Target, the phosphoryl donor subunit DhaM of PEP-dependent dihydroxyacetone kinase 1 from Listeria innocua serovar 6a: MAKPYGVVIISHSKDVAKGVHDIIKEIAPDVSITHAGGTEDGRIGTSFDTVNEAIESNEADKVYTFYDLGSAKMNIETVEEISEKEIILFNAPILEGAYATAAQIQMDEKPEVIAANLKTIEIK

Starting minibinder, 64 residues: MSKRERIKRLIRALRELKTAIYGSMKEFDENADHMSDEEKEEYKSRLRGMLRFIDMLLAELKAQ

A model of the two together, with the target as the first chain:
């Protein structure tokens, strides 16, 4: 049974997004984790379509999203405007943020505790 | 799966991510003309931070 929260990893690099996903999946096997990275043709960047697919294909109705730059954040915000999912954005370091959040979801931690922990590592 | 096997898989995944990070830095240097100097430094800073976190995890796992 899927957890009530999932994790989505968005990077300007396809290989970095996949690499973060693979690490997180090892520590949180029951959490739905999806990722997007690069443009549709595999270059450094993001696209709305790949970000939308990563968010909408996640099994959870509520997702924590982690991103590396403002243009990735903008694509996530655009998906948020049309999605029925609850999309939670934190400007945290991608690996550290996703690692801690997925581990806490795996252990059924409360959302308010997860958010408090993310605020301690938030990039200003 | 044994604890040892899980640790080995995690170490491999961390090393593969390091390879991806270095590859991204190289591709980024070649294709970043469209980005401001501040965006370039922010991206590189985030990748270096990730490398530091990976190294901490690797050191902890190898001390097991």
């Amino acid at each position: 049974m899927a957890k009530p929260y999932g994790v989505v990893i968005i990077s300007h690099s396809k290989d970095v997004a996949k690499g973060v996903h693979d690490i997180i999946k090892e520590i949180a096997p029951d959490v739905s984790i999806t990722h997007a990275g690069g443009t549709e043709d595999g270059r450094i960047g993001t696209s709305f379509d790949t970000v939308n697919e990563a968010i909408e294909s996640n099994e959870a109705d509520k997702v924590y999203t982690f991103y590396d730059l403002g243009s990735a954040k903008m694509n996530i915000e655009t998906v948020e405007e049309i999605s029925e999912k609850e999309i939670i954005l934190f400007n945290a370091p991608i690996l550290e943020g996703a690692y801690a959040t997925a581990a806490q979801i795996q252990m059924d931690e409360k959302p308010e505790v997860i958010a408090a922990n993310l605020k301690t590592i938030e990039i200003k | 799966m044994s604890k040892r096997e899980r640790i080995k898989r995690l170490i491999r995944a961390l090393r593969e991510l390091k390879t991806a990070i270095y590859g991204s830095m190289k591709e980024f240097d070649e294709n970043a003309d469209h980005m401001s100097d501040e965006e370039k430094e922010e991206y590189k800073s985030r990748l270096r931070g990730m490398l530091r976190f990976i190294d901490m995890l690797l050191a902890e796992l190898k001390a097991q």

The binder's first helix lay across the target's Val16, Ile23 and Glu26 and reached its Ile44 loop. The second helix covered the target's His12, Asp68, Leu69, Leu95, Glu96 and Tyr99. All structures and outcomes here were computed, and none was measured.

## Step 1: S24Y+F28P+F53K

Carrying S24Y+F28P+F53K, the binder was predicted to bind about as well as the start, which remained the working design. Its Tyr24 settled against the target's Ser13, Asp15 and Ile44, while proline gave up the phenylalanine's contact with Ile44. Binder Lys53 still met target Leu95 and Glu96. Gains and losses may have cancelled.

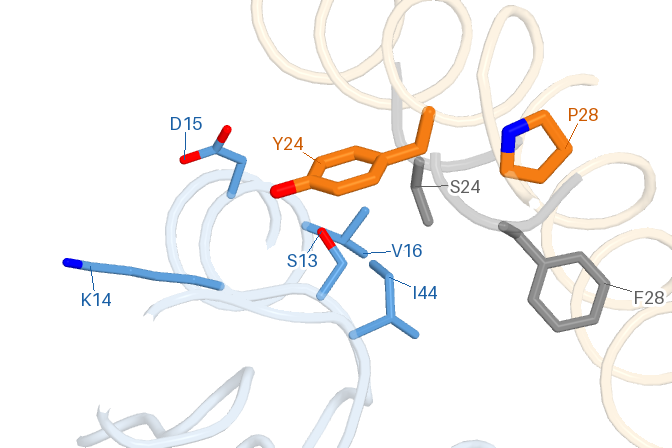
S24Y and F28P near target Ser13, Asp15 and Ile44, with old side chains gray, new ones orange and target residues blue. Dashes in these pictures mark polar contacts in a single prediction; the description keeps to bonds found in a majority of the models.

## Step 2: F53L

F53L appeared unfavorable to predicted binding and was dropped. Leucine kept the contacts with target Leu95 and Glu96, but binder Ile54 left Leu95, and binder Arg9 lost its salt bridge to target Glu26. The swap may have shifted how the helices sat.

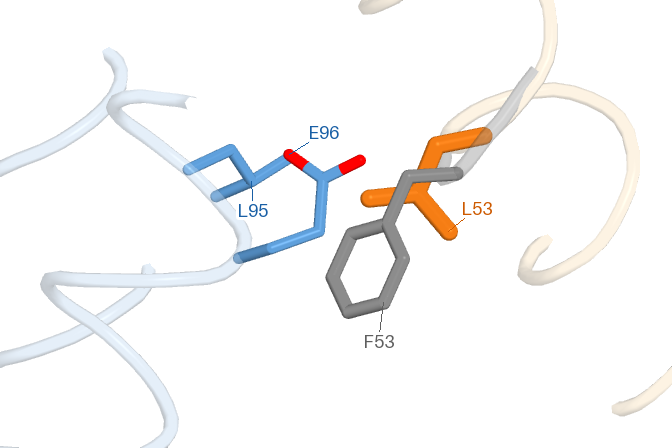
F53L beside target Leu95 and Glu96.

## Step 3: Y43E

Y43E ranked about level with the working design and was not kept. Tyrosine had touched target His12, Asp68 and Leu69, whereas glutamate reached only Leu69. A new salt bridge from binder Arg6 to target Glu26 may have helped compensate.

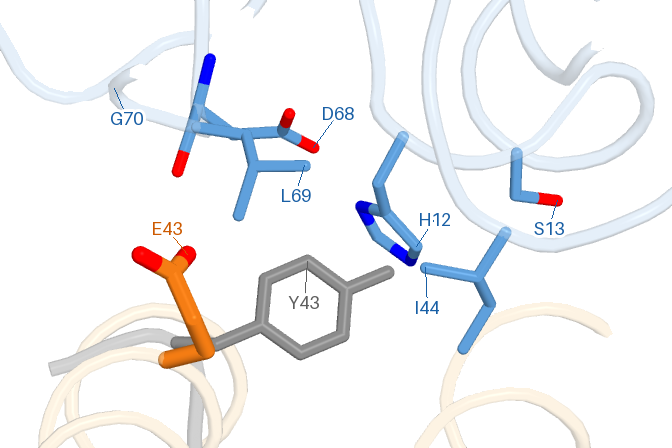
Y43E near target His12, Asp68 and Leu69.

## Step 4: L14Y+E27D+F53Y

The variant with L14Y+E27D+F53Y roughly matched the working design in modelled binding and was set aside. Each position kept its target partners: Ile23 for the binder's Tyr14, Ile44 for its Asp27, and Leu95 and Glu96 for its Tyr53.

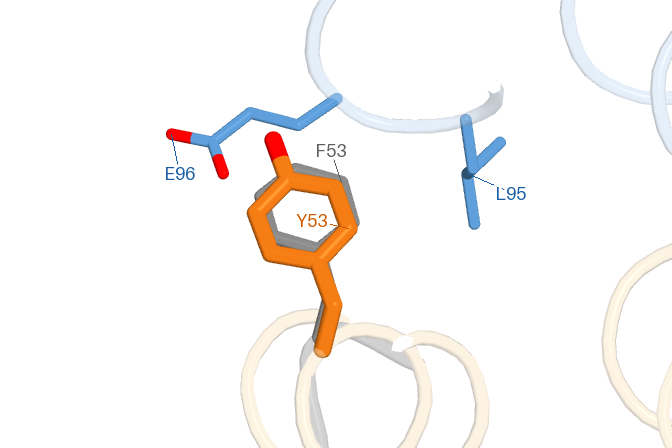
F53Y beside target Leu95 and Glu96.

## Step 5: L10R

With L10R, the binder formed a stronger predicted interaction and became the working design. Leucine had touched only target Ile23, while arginine also reached Ile27. Binder Leu17 meanwhile traded target Ile23 for Leu95. Arginine's long stem can lie along hydrophobic side chains, and its positive tip plausibly suited the area around target Glu26.

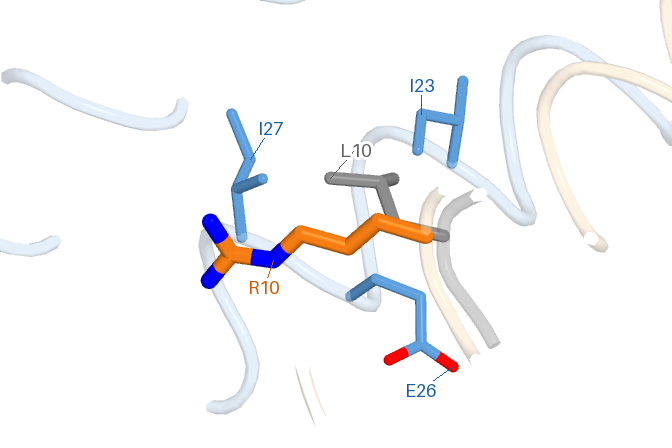
L10R near target Ile23, Glu26 and Ile27.

## Step 6: N31E

N31E seemed inconsequential for computed binding and was left out. Asparagine had grazed target Arg43. Glutamate formed a hydrogen bond to the backbone of target Ile44, but binder His34 lost its own bond there, suggesting an even exchange.

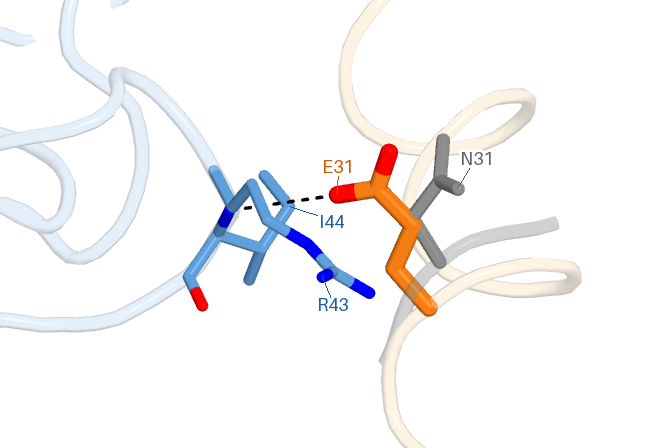
N31E beside target Arg43 and Ile44.

## Step 7: E39N

E39N ranked alongside the working design, which stayed unchanged. Glutamate had only brushed target Leu69 and Ser71, and asparagine brushed Leu69 alone, so little was probably at stake at this edge of the interface.

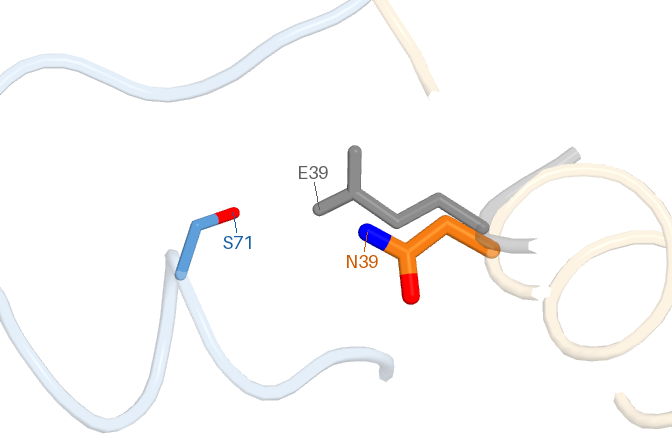
E39N near target Ser71.

## Step 8: R10H+A13L+Y43W

The R10H+A13L+Y43W variant slightly underperformed the working design in predicted binding and was dropped. Binder position 10 exchanged target Ile23 and Ile27 for Glu26 and Tyr99. Binder Leu13 extended alanine's reach from target Ile23 to Asp22 and Glu26. Binder Trp43 added target Ser13 and Ile44, plus a hydrogen bond to Asp68. Broader contact did not bring improvement, and no single swap could be blamed.

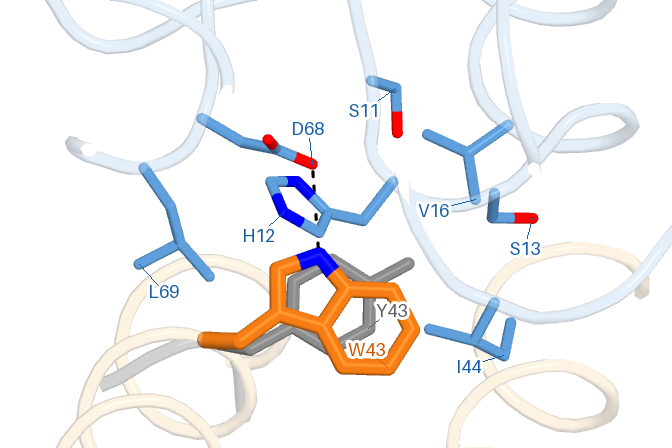
Y43W among target His12, Ser13, Ile44, Asp68 and Leu69.

## Step 9: E42L

Carrying E42L, the binder had about the same expected affinity, and the swap was not retained. Leucine rested on target Leu69 as glutamate had. Binder Asn31 gained contact with target Arg43 and Ile44, while binder Arg46 let go of target Asp68.

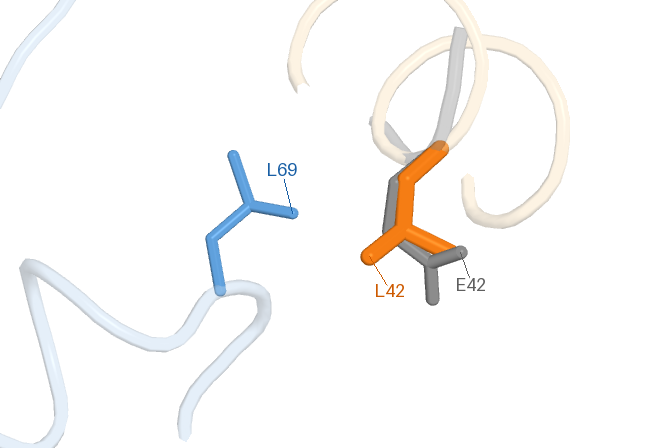
E42L beside target Leu69.

## Step 10: S24T+F28V+L58I

S24T+F28V+L58I appeared favorable to predicted binding, and all three swaps joined the working design. Where serine had hardly reached the target, binder Thr24 pressed against target Ser13 and hydrogen-bonded to it. Binder Val28 stayed on target Ile44, and position 58 made no steady contact before or after.

The binder's Tyr43 also gained hydrogen bonds to the target's Ser11 and Ser13 backbone. Threonine's added methyl and valine's smaller bulk may have seated this region better, though neither swap was tested alone.

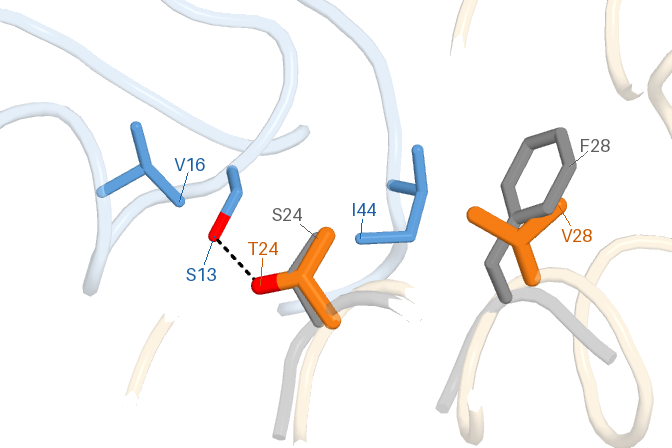
S24T and F28V near target Ser13, Val16 and Ile44.

## Step 11: M35L

M35L stood about even with the working design and was not adopted. Methionine in the binder's loop had leaned on target Ile44, which the shorter leucine only skimmed. That loosening was apparently tolerated.

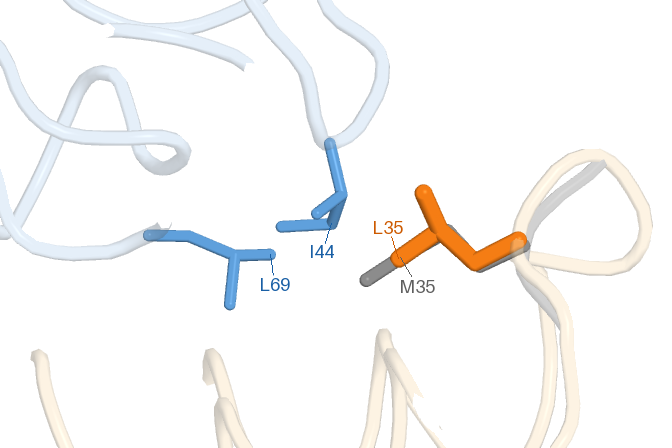
M35L near target Ile44 and Leu69.

## Step 12: Y43R

The Y43R variant fell far below the working design in modelled binding and was discarded. Tyrosine had hydrogen-bonded to the target's Ser11, Asp68 and Ser13 backbone while nestling among its His12, Ile44 and Leu69. Arginine retained only Leu69. Glutamate had been tolerated here before those bonds formed, which suggests that the tyrosine mattered more once it had this network.

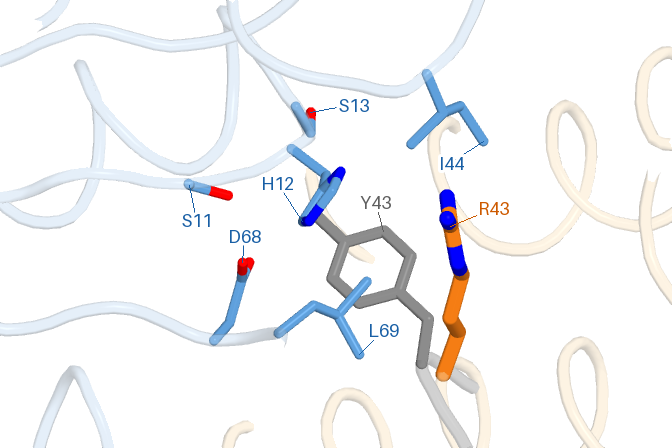
Y43R among target Ser11, His12, Ser13, Ile44, Asp68 and Leu69.

## Step 13: R9E+A20N+H34I

With R9E+A20N+H34I, the predicted interaction was weaker, and the working design stood. Reversing the charge at binder position 9 removed the salt bridge to target Glu26. Binder Ile34 lacked histidine's hydrogen bonds to the target's Arg43 and Ile44 backbone, while binder Asn20 touched target Asp15 as alanine had. Either polar loss could have contributed.

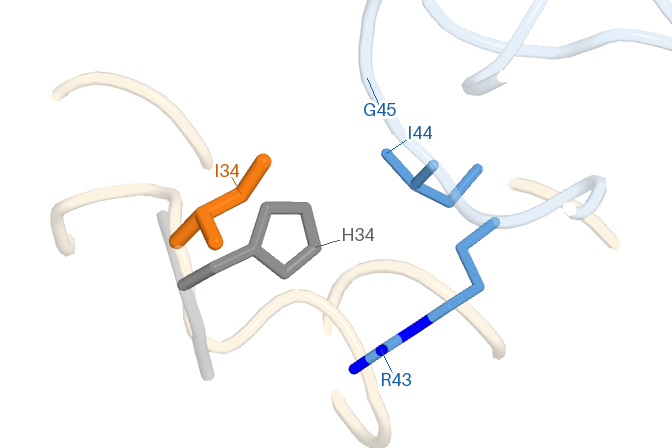
H34I near target Arg43, Ile44 and Gly45.

## Step 14: R10Y

R10Y seemed unfavorable to computed binding and was rejected. Arginine had hydrogen-bonded to the backbone of target Glu26. Tyrosine spread over target Ile23, Glu26 and Ile27 and bonded to Tyr99, but binder Leu57 lost its hold on Tyr99. As leucine had also trailed arginine, positive charge may have mattered more here than packing.

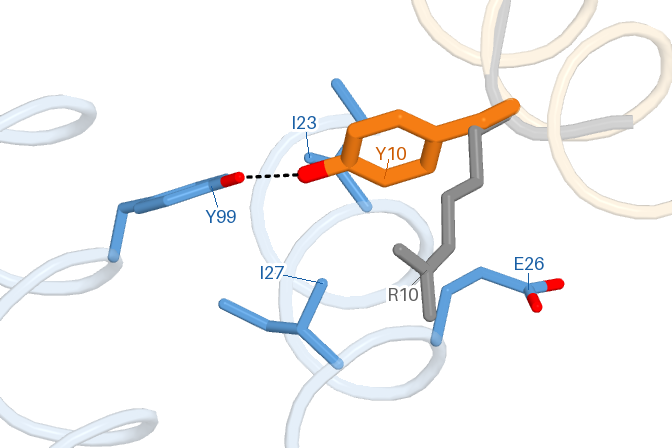
R10Y among target Ile23, Glu26, Ile27 and Tyr99.

## Step 15: A13L

A13L outranked the working design in the predictions and was carried forward. Alanine had scarcely reached target Ile23, whereas leucine covered Asp22, Ile23 and Glu26, probably filling spare room against that helix. Binder Arg10 also traded its backbone bond for a salt bridge with target Glu26. In step 8, the accompanying swaps or the different background may have masked this benefit.

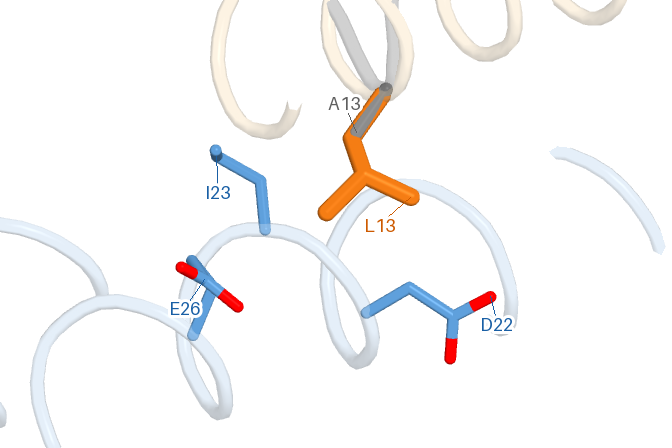
A13L beside target Asp22, Ile23 and Glu26.

## Step 16: R9H+H34I+L57K

The binder with R9H+H34I+L57K slightly underperformed the working design in predicted binding and was not kept. Its His9 touched target Glu26 without arginine's salt bridge, and its Ile34 again forfeited the bonds to target Arg43 and Ile44. Binder Lys57 lay on target Tyr99 as leucine had. The individual effects could not be separated.

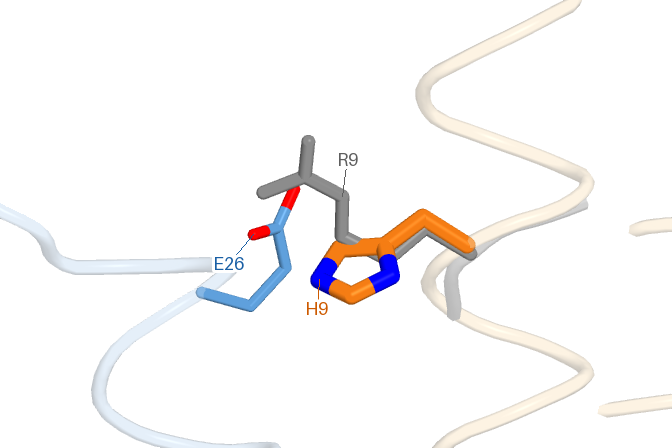
R9H beside target Glu26.

## The resulting design

The best design was that of step 15, carrying L10R+A13L+S24T+F28V+L58I. It ranked far above the start, with a confidently predicted interface.

Its sequence: MSKRERIKRRIRLLRELKTAIYGTMKEVDENADHMSDEEKEEYKSRLRGMLRFIDMLIAELKAQ

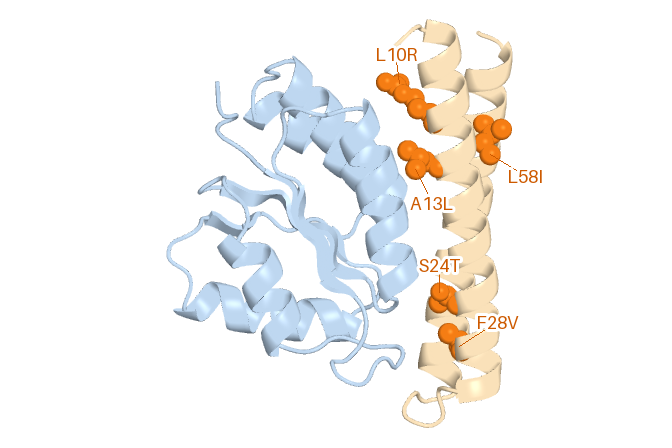
The whole final complex, target pale blue and binder pale orange, with side chains that differ from the start as orange spheres.

Along the target helix bearing Ile23 and Glu26, the predictions favored positive charge beside hydrophobic packing: binder arginines at 9 and 10, and leucine at 13. At the target's loops, they favored binder Tyr43 with its hydrogen bonds, supported by Thr24 and Val28, which arrived as part of a set, and by a hydrogen-bonding His34. The binder's Leu17, Met50, Phe53 and Ile54 supplied a hydrophobic face against target Leu95.

The predictions argued against arginine at binder position 43, tyrosine at 10 and leucine at 53, and against replacing Arg9 and His34 together. Single swaps at binder positions 31, 35, 39 and 42 made little difference.